# Side-chain swaps in an antibody Fv against ThiS

Target, thiamine biosynthesis protein ThiS from Alcaligenaceae: MSTLHISVNGTEHNIASGTTLAQLIAHLQSTAGQADDPAAVATAVNEVFIPRPKRGDTVLSEGDQVFTFSPITGG

Starting Fv, with VH and VL each numbered sequentially: VH: EVQLVESGGGLVQPGGSLRLSCAASGFTLNNYIINWVRQAPGKGLEWVGQITLFGGIITTHYAESVKGRFTISRDDSKNSLYLQMNSLKTEDTAVYYCARADLDRLSPDYWGQGTTVTVSS VL: DIVMTQTPLSLSVTPGQPASISCKSSQSLVDNDGTTYLNWVLQKPGQSPQRLIYELSNRASGVPDRFSGSGSGTDFTLKISRVEAEDVGVYYCMQSYDLYTFGQGTKLEIK

This is the structural model for those sequences.
Amino acid sequence: MSTLHISVNGTEHNIASGTTLAQLIAHLQSTAGQADDPAAVATAVNEVFIPRPKRGDTVLSEGDQVFTFSPITGG
Amino acid sequence: EVQLVESGGGLVQPGGSLRLSCAASGFTLNNYIINWVRQAPGKGLEWVGQITLFGGIITTHYAESVKGRFTISRDDSKNSLYLQMNSLKTEDTAVYYCARADLDRLSPDYWGQGTTVTVSS
Amino acid sequence: DIVMTQTPLSLSVTPGQPASISCKSSQSLVDNDGTTYLNWVLQKPGQSPQRLIYELSNRASGVPDRFSGSGSGTDFTLKISRVEAEDVGVYYCMQSYDLYTFGQGTKLEIK
């Protein structure tokens, strides 16, 4: 199984080749214990904003820089 | 209250330039999408372009009809955006609106009152 | 570009009667999570556009429940169960799946 080396908010991650941004976000939310809310995060890849409907069409590549932001962080 | 106020419209000859402003109040531009949408006289709404402000990242997109002629920029000190319009054509005559959308829903939730651009010789 | 096609382009309705507006997209507006990025925008005479319906069927704040949106991935309907005088204006469907595209608009009038 081929792996890719990417970064998420500056932290290195190894993921399977063919992983989409939607799959990556679901995985990250699951491991953080806040699953099933893709609306709770905004995303960019390589300095370009990727809106939620396009995440499933965004296949990640070696060296991609993923940024995530949670715009609803109220107390 | 959230408000968007467009300004800078006017009469300009074909081939000329004009800069529109969109001033935001009641929110800061950070972490929002701001769209420019125009409406030619007696016609429907037409998307012109957008700027996304996301954690210091700026992403812009333009309709094919204006690409290369129009540029969206920002001035954070004035909580404002600009639409620089160059090489204007008579078909650019319209009321220009700015409209806010959040990063997730993408649907515009607040619209300005519009500013009128007339391109005529 | 995703093309949005509205029918009818004009509609004249007696107050208290229902109205229905159809919108079709040239491709599916459904993402991998099942969300449908179809919106309805209302522009009342002499006013700026305003959000009416987002994500297929969600009414914006302050929109009466006589407005409802429904549809599939490419075929959409806005219904007004009982048209009131304040409902006059031009109704646009709008996709937000890939940037924005508006339908041509449907002018609603009271007769």
């Amino acid at each position: 199984m081929s792996t890719l080396h990417i970064s998420v908010n500056g932290t290195e991650h190894n993921i399977a080749s063919g992983t989409t941004l939607a799959q990556l976000i679901a995985h990250l939310q699951s491991t953080a214990g806040q699953a099933d809310d893709p609306a709770a995060v905004a995303t960019a890849v390589n300095e370009v904003f990727i809106p939620r409907p396009k995440r499933g069409d965004t296949v990640l590549s070696e060296g991609d820089q993923v940024f995530t932001f949670s715009p609803i962080t109220g107390g | 209250e959230v408000q968007l106020v467009e300004s800078g419209g006017g009469l300009v000859q074909p081939g000329g330039s004009l800069r529109l402003s969109c001033a935001a109040s009641g929110f800061t531009l950070n972490n929002y999408i701001i769209n420019w949408v125009r409406q030619a006289p007696g016609k429907g709404l037409e998307w012109v372009g957008q700027i996304t402000l996301f954690g210091g990242i700026i992403t812009t997109h333009y309709a094919e009809s204006v690409k290369g002629r129009f540029t969206i920029s920002r001035d954070d000190s004035k909580n404002s955006l600009y639409l620089q319009m160059n090489s204007l054509k008579t078909e650019d005559t319209a009321v220009y609106y700015c409209a806010r959308a959040d990063l997730d829903r993408l649907s515009p939730d607040y619209w300005g009152q519009g500013t009128t651009v007339t391109v005529s010789s | 570009d995703i093309v949005m096609t509205q029918t009818p382009l004009s509609l004249s309705v007696t107050p208290g009667q229902p109205a229905s507006i159809s919108c079709k997209s040239s491709q599916s507006l459904v993402d991998n999570d099942g969300t449908t990025y179809l919106n309805w925008v209302l522009q009342k005479p002499g006013q700026s556009p305003q959000r009416l319906i987002y994500e297929l069927s969600n009414r914006a704040s302050g929109v009466p429940d006589r407005f409802s949106g429904s549809g599939s991935g490419t075929d959409f309907t806005l219904k007004i169960s009982r048209v009131e005088a304040e409902d006059v204006g031009v109704y646009y469907c709008m996709q937000s799946y890939d940037l924005y595209t508006f339908g041509q608009g449907t002018k609603l009038e009271i007769k």

All structures and binding outcomes described here are computed predictions, not measurements.

## VL Y37N

VL Y37N leaves predicted affinity about level with the starting design, which remains the reference. Asparagine keeps the contact with target P53 but loses tyrosine's hydrogen bond to R52. Two new interactions may compensate: VL D33 forms a salt bridge with target R52, and VL Y97 hydrogen-bonds to target D57.

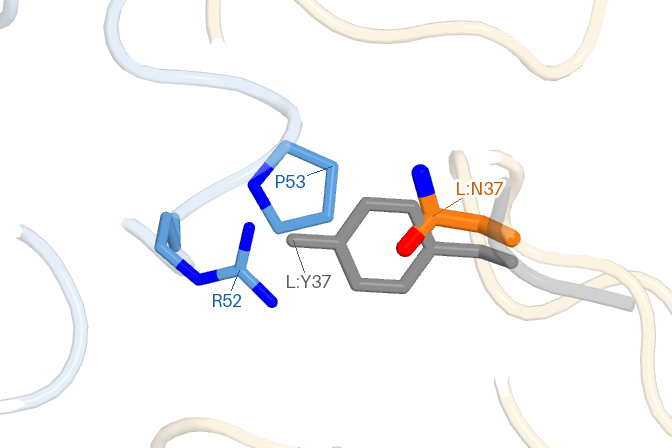
VL Y37N, with the old side chain in gray, the new one in orange, and target R52 and P53 in blue. The close-ups each come from a single predicted structure, whose polar contacts are dashed; some don't hold up in repeat predictions, and the text doesn't count them.

## VH T52I + VH I57S

With VH T52I + VH I57S, predicted affinity is essentially unchanged. VH I52 rests against target F49 as threonine does, while the small VH S57 loses target F67 and only grazes E47. Hydrogen bonds from VH T59 and VL T35 also disappear, perhaps offset by new VL packing against target R52 and G56. Neither swap is kept.

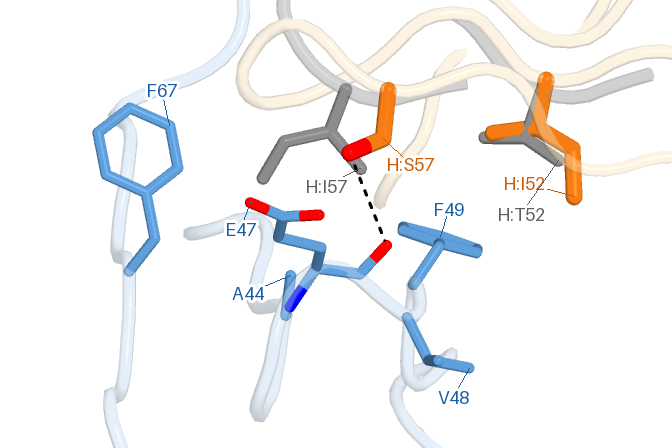
VH T52I + VH I57S beside target E47, F49 and F67.

## VH I57K

VH I57K is predicted to destabilize the complex and is dropped. Isoleucine lies against target E47 and F67, whereas lysine makes a salt bridge with E47 and leaves F67. The ion pair probably fails to repay the cost of bringing a charge to the edge of a hydrophobic patch.

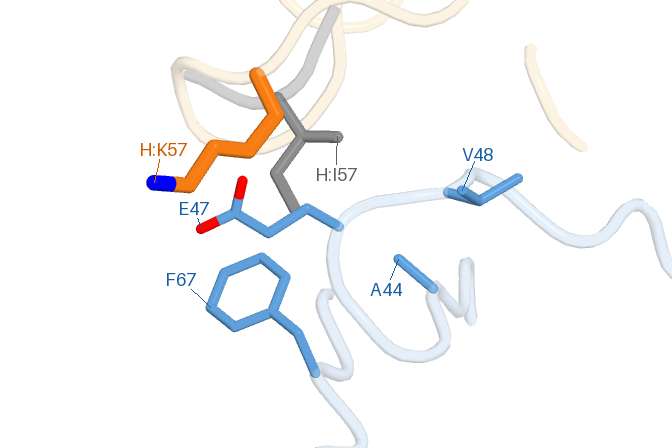
VH I57K with target A44, E47, V48 and F67.

## VH F54N + VL N32I

Predicted affinity is lower for VH F54N + VL N32I, so the reference stands. VH F54 covers target A42, T43, A44, F49, F67, T68 and F69, a largely hydrophobic surface of which asparagine reaches only F49 and F69. VL position 32 is marginal to the interface with either residue. Uncovering the patch is the likelier cause, although the swaps are not tested separately.

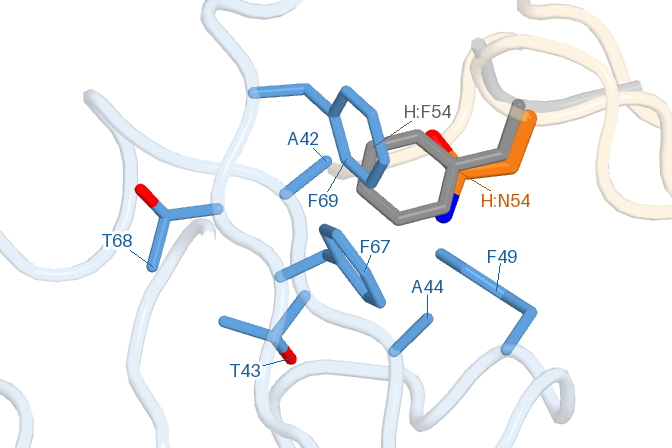
VH F54N over the target surface around A42, A44, F49, F67 and F69.

## VH T52V + VH D104Q

Predicted affinity is higher for VH T52V + VH D104Q, which becomes the reference. Valine preserves the contact with target F49 while replacing a hydroxyl with a methyl group. VH Q104 gives up aspartate's salt bridge to target R52, but hydrogen-bonds to the backbone of target V41 and, through its own backbone, to R52. The gain may come from these bonds, from a less polar neighbor for F49, or from both.

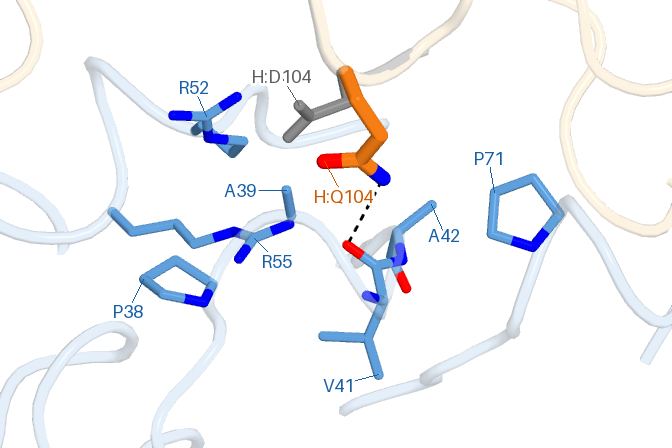
VH D104Q among target A39, V41 and R52.

## VL D31T + VL N32R

VL D31T + VL N32R is predicted to destabilize the complex severely and is discarded. VL T31 still touches target P53, and VL R32 replaces packing against target G56 with a hydrogen bond to its backbone. These contacts do not explain so large a loss. One possibility is that removing an acid and adding a base is unfavorable near target R52, K54 and R55.

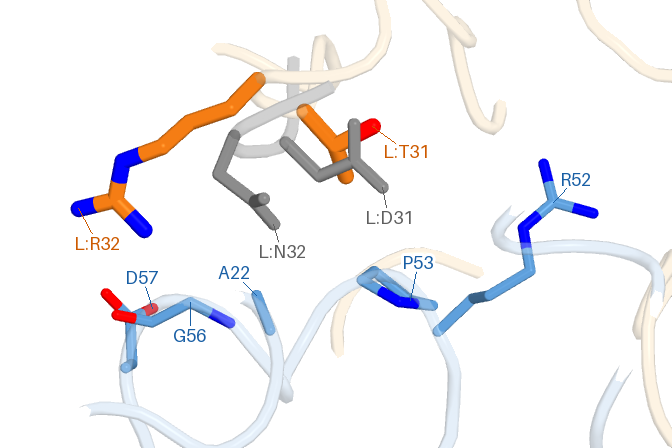
VL D31T + VL N32R near target R52, P53 and G56.

## VH N31F + VH I33W

The mutant VH N31F + VH I33W has lower predicted affinity and is not retained. VH F31 loses asparagine's contact with target F69 and only brushes I72. VH W33 engages target F49 more fully than isoleucine does, but VH F54 loses target T43 and A44. The added bulk may disturb existing packing.

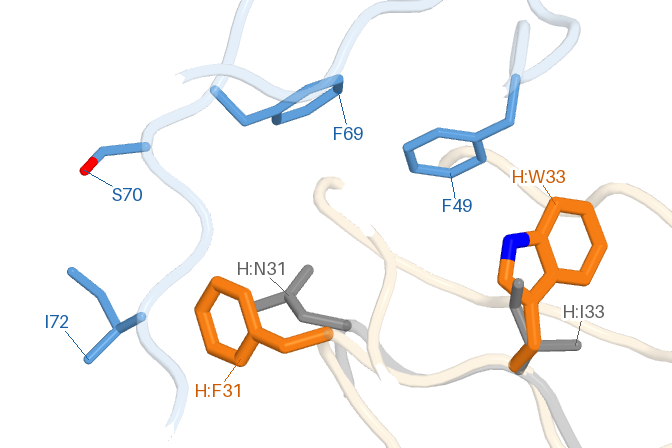
VH N31F + VH I33W with target F49, F69 and I72.

## VH Q104T + VL E55Q

Combining VH Q104T + VL E55Q lowers predicted affinity, leaving the reference in place. The shorter threonine keeps the backbone hydrogen bond to target R52 but loses the bond to V41. Neutral VL Q55 forfeits glutamate's salt bridge with R52. Either loss could be responsible, and a new bridge from VL D33 to that arginine is evidently not enough to compensate.

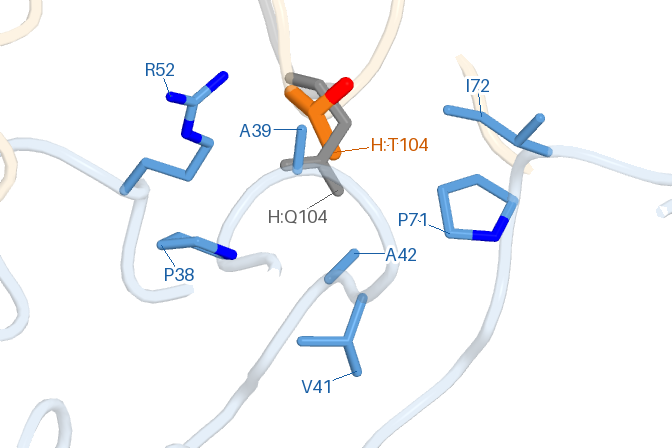
VH Q104T beside target A39, V41 and R52.

## VL D33E

VL D33E makes little difference to predicted affinity and is not adopted. The longer acid stays against target P38 and adds a salt bridge to R52, while VL Y37 stops packing against that arginine. The changes may cancel, or a further acid may add little where VL E55 already pairs with the charge.

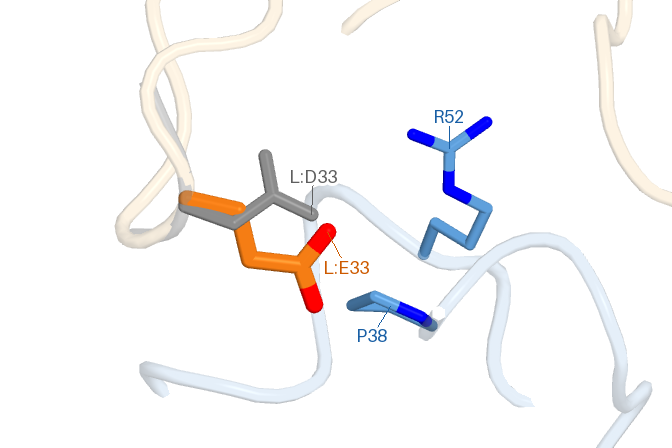
VL D33E with target P38 and R52.

## VH N31F + VL D31W

Predicted affinity is much lower with VH N31F + VL D31W, and the pair is set aside. VH F31 here maintains contact with target F69. VL W31 spreads beyond target P53 onto A22, R52, R55 and G56, yet VH Q104 loses its hydrogen bonds to target V41 and R52. Tryptophan may crowd this region, and removing the aspartate's charge may add to the cost.

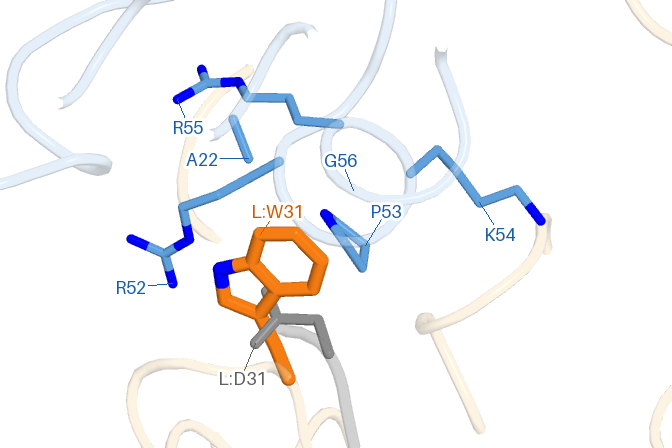
VL D31W against target A22, R52, P53, R55 and G56.

## VH I57L

The swap VH I57L is predicted to be roughly neutral, so isoleucine stays. Both residues lie against target E47 and no other contact changes, suggesting that side-chain branching matters little here.

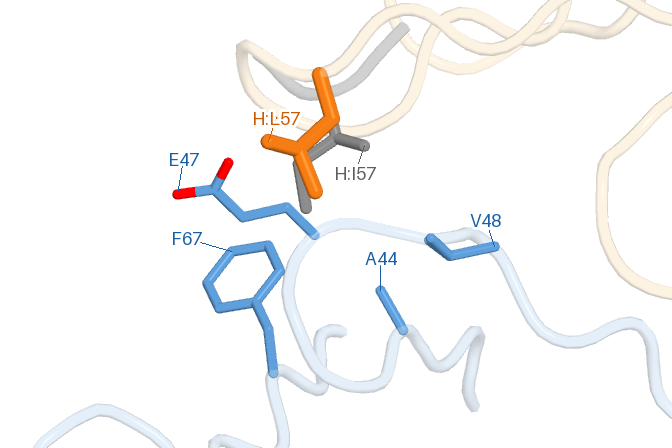
VH I57L near target E47, V48 and F67.

## VH L103I + VL Y97F

VH L103I + VL Y97F roughly matches the reference in predicted affinity and does not replace it. VH I103 holds target A42 and F49 but loses P71. VL F97 keeps target P53 but, lacking the hydroxyl, cannot hydrogen-bond to D57. The retained nonpolar packing appears to matter more than either lost contact.

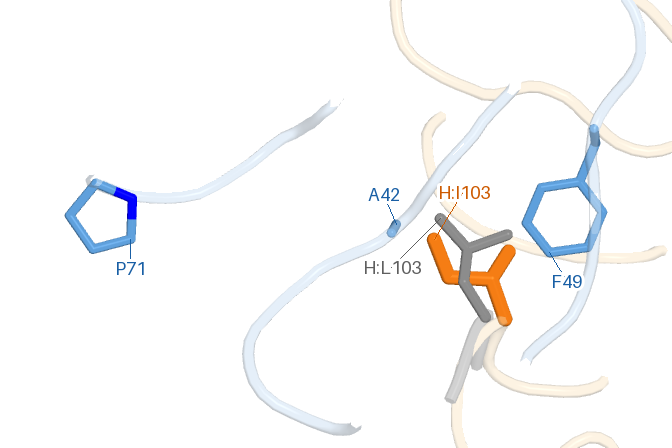
VH L103I with target A42, F49 and P71.

## VH L103N + VL N32Y

Together, VH L103N + VL N32Y are predicted to destabilize the complex, and neither is kept. VH N103 retains target F49 but loses A42 and P71, while VL Y32 exchanges target G56 for A22, P38 and R55. Since isoleucine is tolerated at VH 103, a polar amide on this hydrophobic surface is a plausible cause, though the tyrosine may contribute.

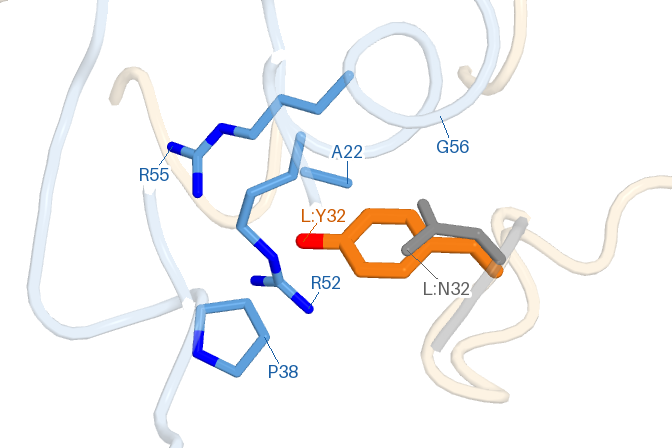
VL N32Y among target A22, P38, R55 and G56.

## VH F54M

VH F54M is predicted to stabilize the complex and enters the reference. Methionine preserves the contacts with target A42, T43, A44 and F49, and trades F69 for F67. VH I57 also regains target F67. A flexible hydrophobic chain may follow this strand surface better than a rigid ring.

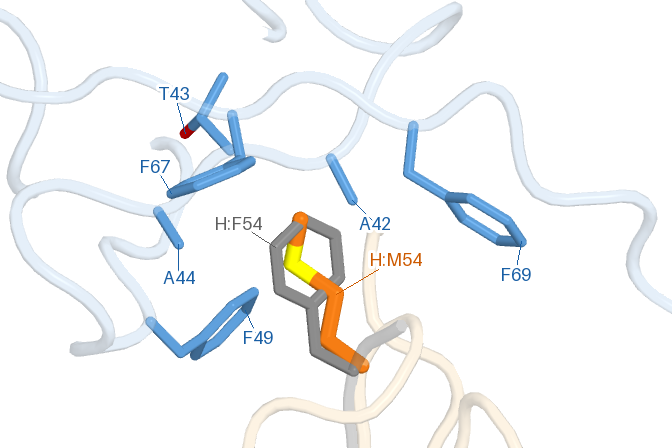
VH F54M over target A42, T43, A44, F49, F67 and F69.

## VL N32S + VL Y37W

The mutant VL N32S + VL Y37W has higher predicted affinity and takes over as the reference. Tryptophan lacks tyrosine's hydrogen bond to target R52 but still lies against R52 and P53, and VH Q104 gains contact with target P71. VL S32, like asparagine, only skims the target. The broader ring may cover the arginine and proline better, but its effect is not separated from that of the serine.

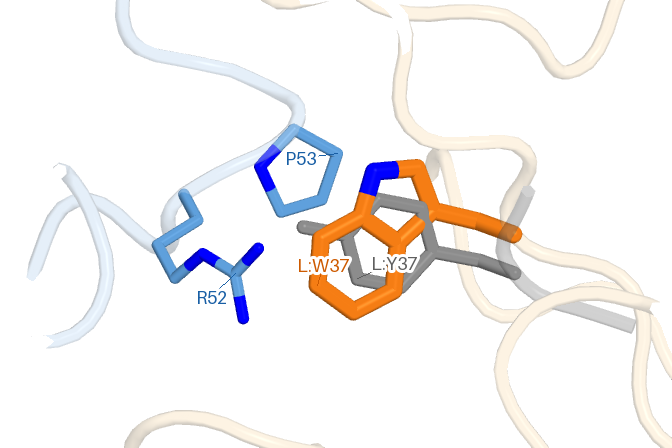
VL Y37W against target R52 and P53.

## VL S96T + VL Y97R

Predicted affinity hardly moves with VL S96T + VL Y97R, and the reference is retained. VL position 96 remains peripheral. VL R97 hydrogen-bonds to the backbone of target P53 and replaces tyrosine's hydrogen bond to D57 with a salt bridge, while VL D98 pairs with target K54. Repulsion between the new arginine and that lysine may cancel these gains.

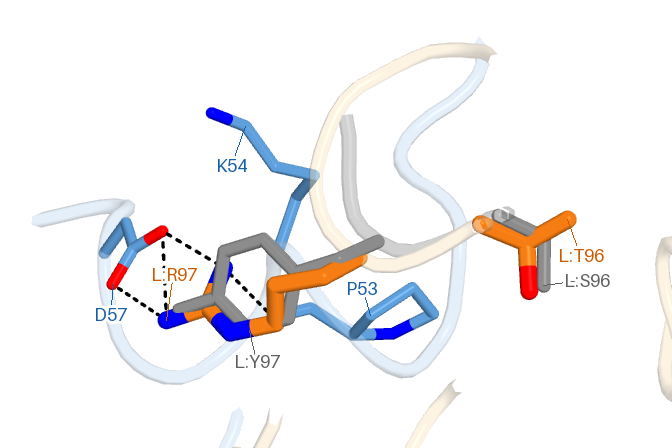
VL S96T + VL Y97R beside target P53, K54 and D57.

## VH T52V + VH F54M + VH D104Q + VL N32S + VL Y37W

The best design carries these five swaps. Its predicted affinity is much higher than that of the starting Fv, and its interface is modelled with confidence.

Final sequences: VH: EVQLVESGGGLVQPGGSLRLSCAASGFTLNNYIINWVRQAPGKGLEWVGQIVLMGGIITTHYAESVKGRFTISRDDSKNSLYLQMNSLKTEDTAVYYCARADLQRLSPDYWGQGTTVTVSS VL: DIVMTQTPLSLSVTPGQPASISCKSSQSLVDSDGTTWLNWVLQKPGQSPQRLIYELSNRASGVPDRFSGSGSGTDFTLKISRVEAEDVGVYYCMQSYDLYTFGQGTKLEIK

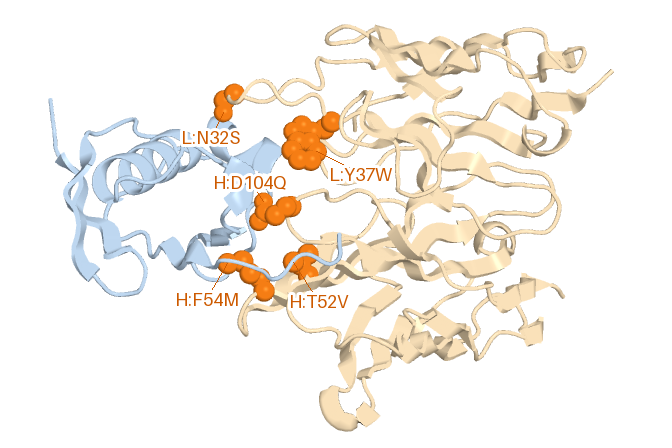
The final complex, with ThiS in pale blue, the Fv in pale orange and the side chains that differ from the start as orange spheres.

## What the predictions favor against ThiS

The predictions favor nonpolar cover for the target patch around A42, A44 and F49. VH 54 is central, with methionine preferred to phenylalanine. It is flanked by valine at VH 52 and leucine or isoleucine at VH 103. VH 57, at the edge, tolerates several uncharged residues but is worse with lysine.

Around target R52 and P53, the favored arrangement combines packing with specific polar contacts. VH Q104 bonds to target R52 and the V41 backbone, VL E55 supplies a salt bridge, and VL W37 covers both arginine and proline. VH L106, VL D31 and VL Y97 also touch that proline, and VL 32 stays small.

Most warnings come from paired swaps, so individual blame is uncertain. Predicted affinity is lower in mutants with asparagine at VH 54 or VH 103, phenylalanine at VH 31, or a bulkier residue at VL 32, and much lower in both that replace VL D31. Extra salt bridges alone bring no predicted gain, so the predictions favor preserving the hydrophobic cover and the VH Q104 hydrogen bonds over adding charge pairs.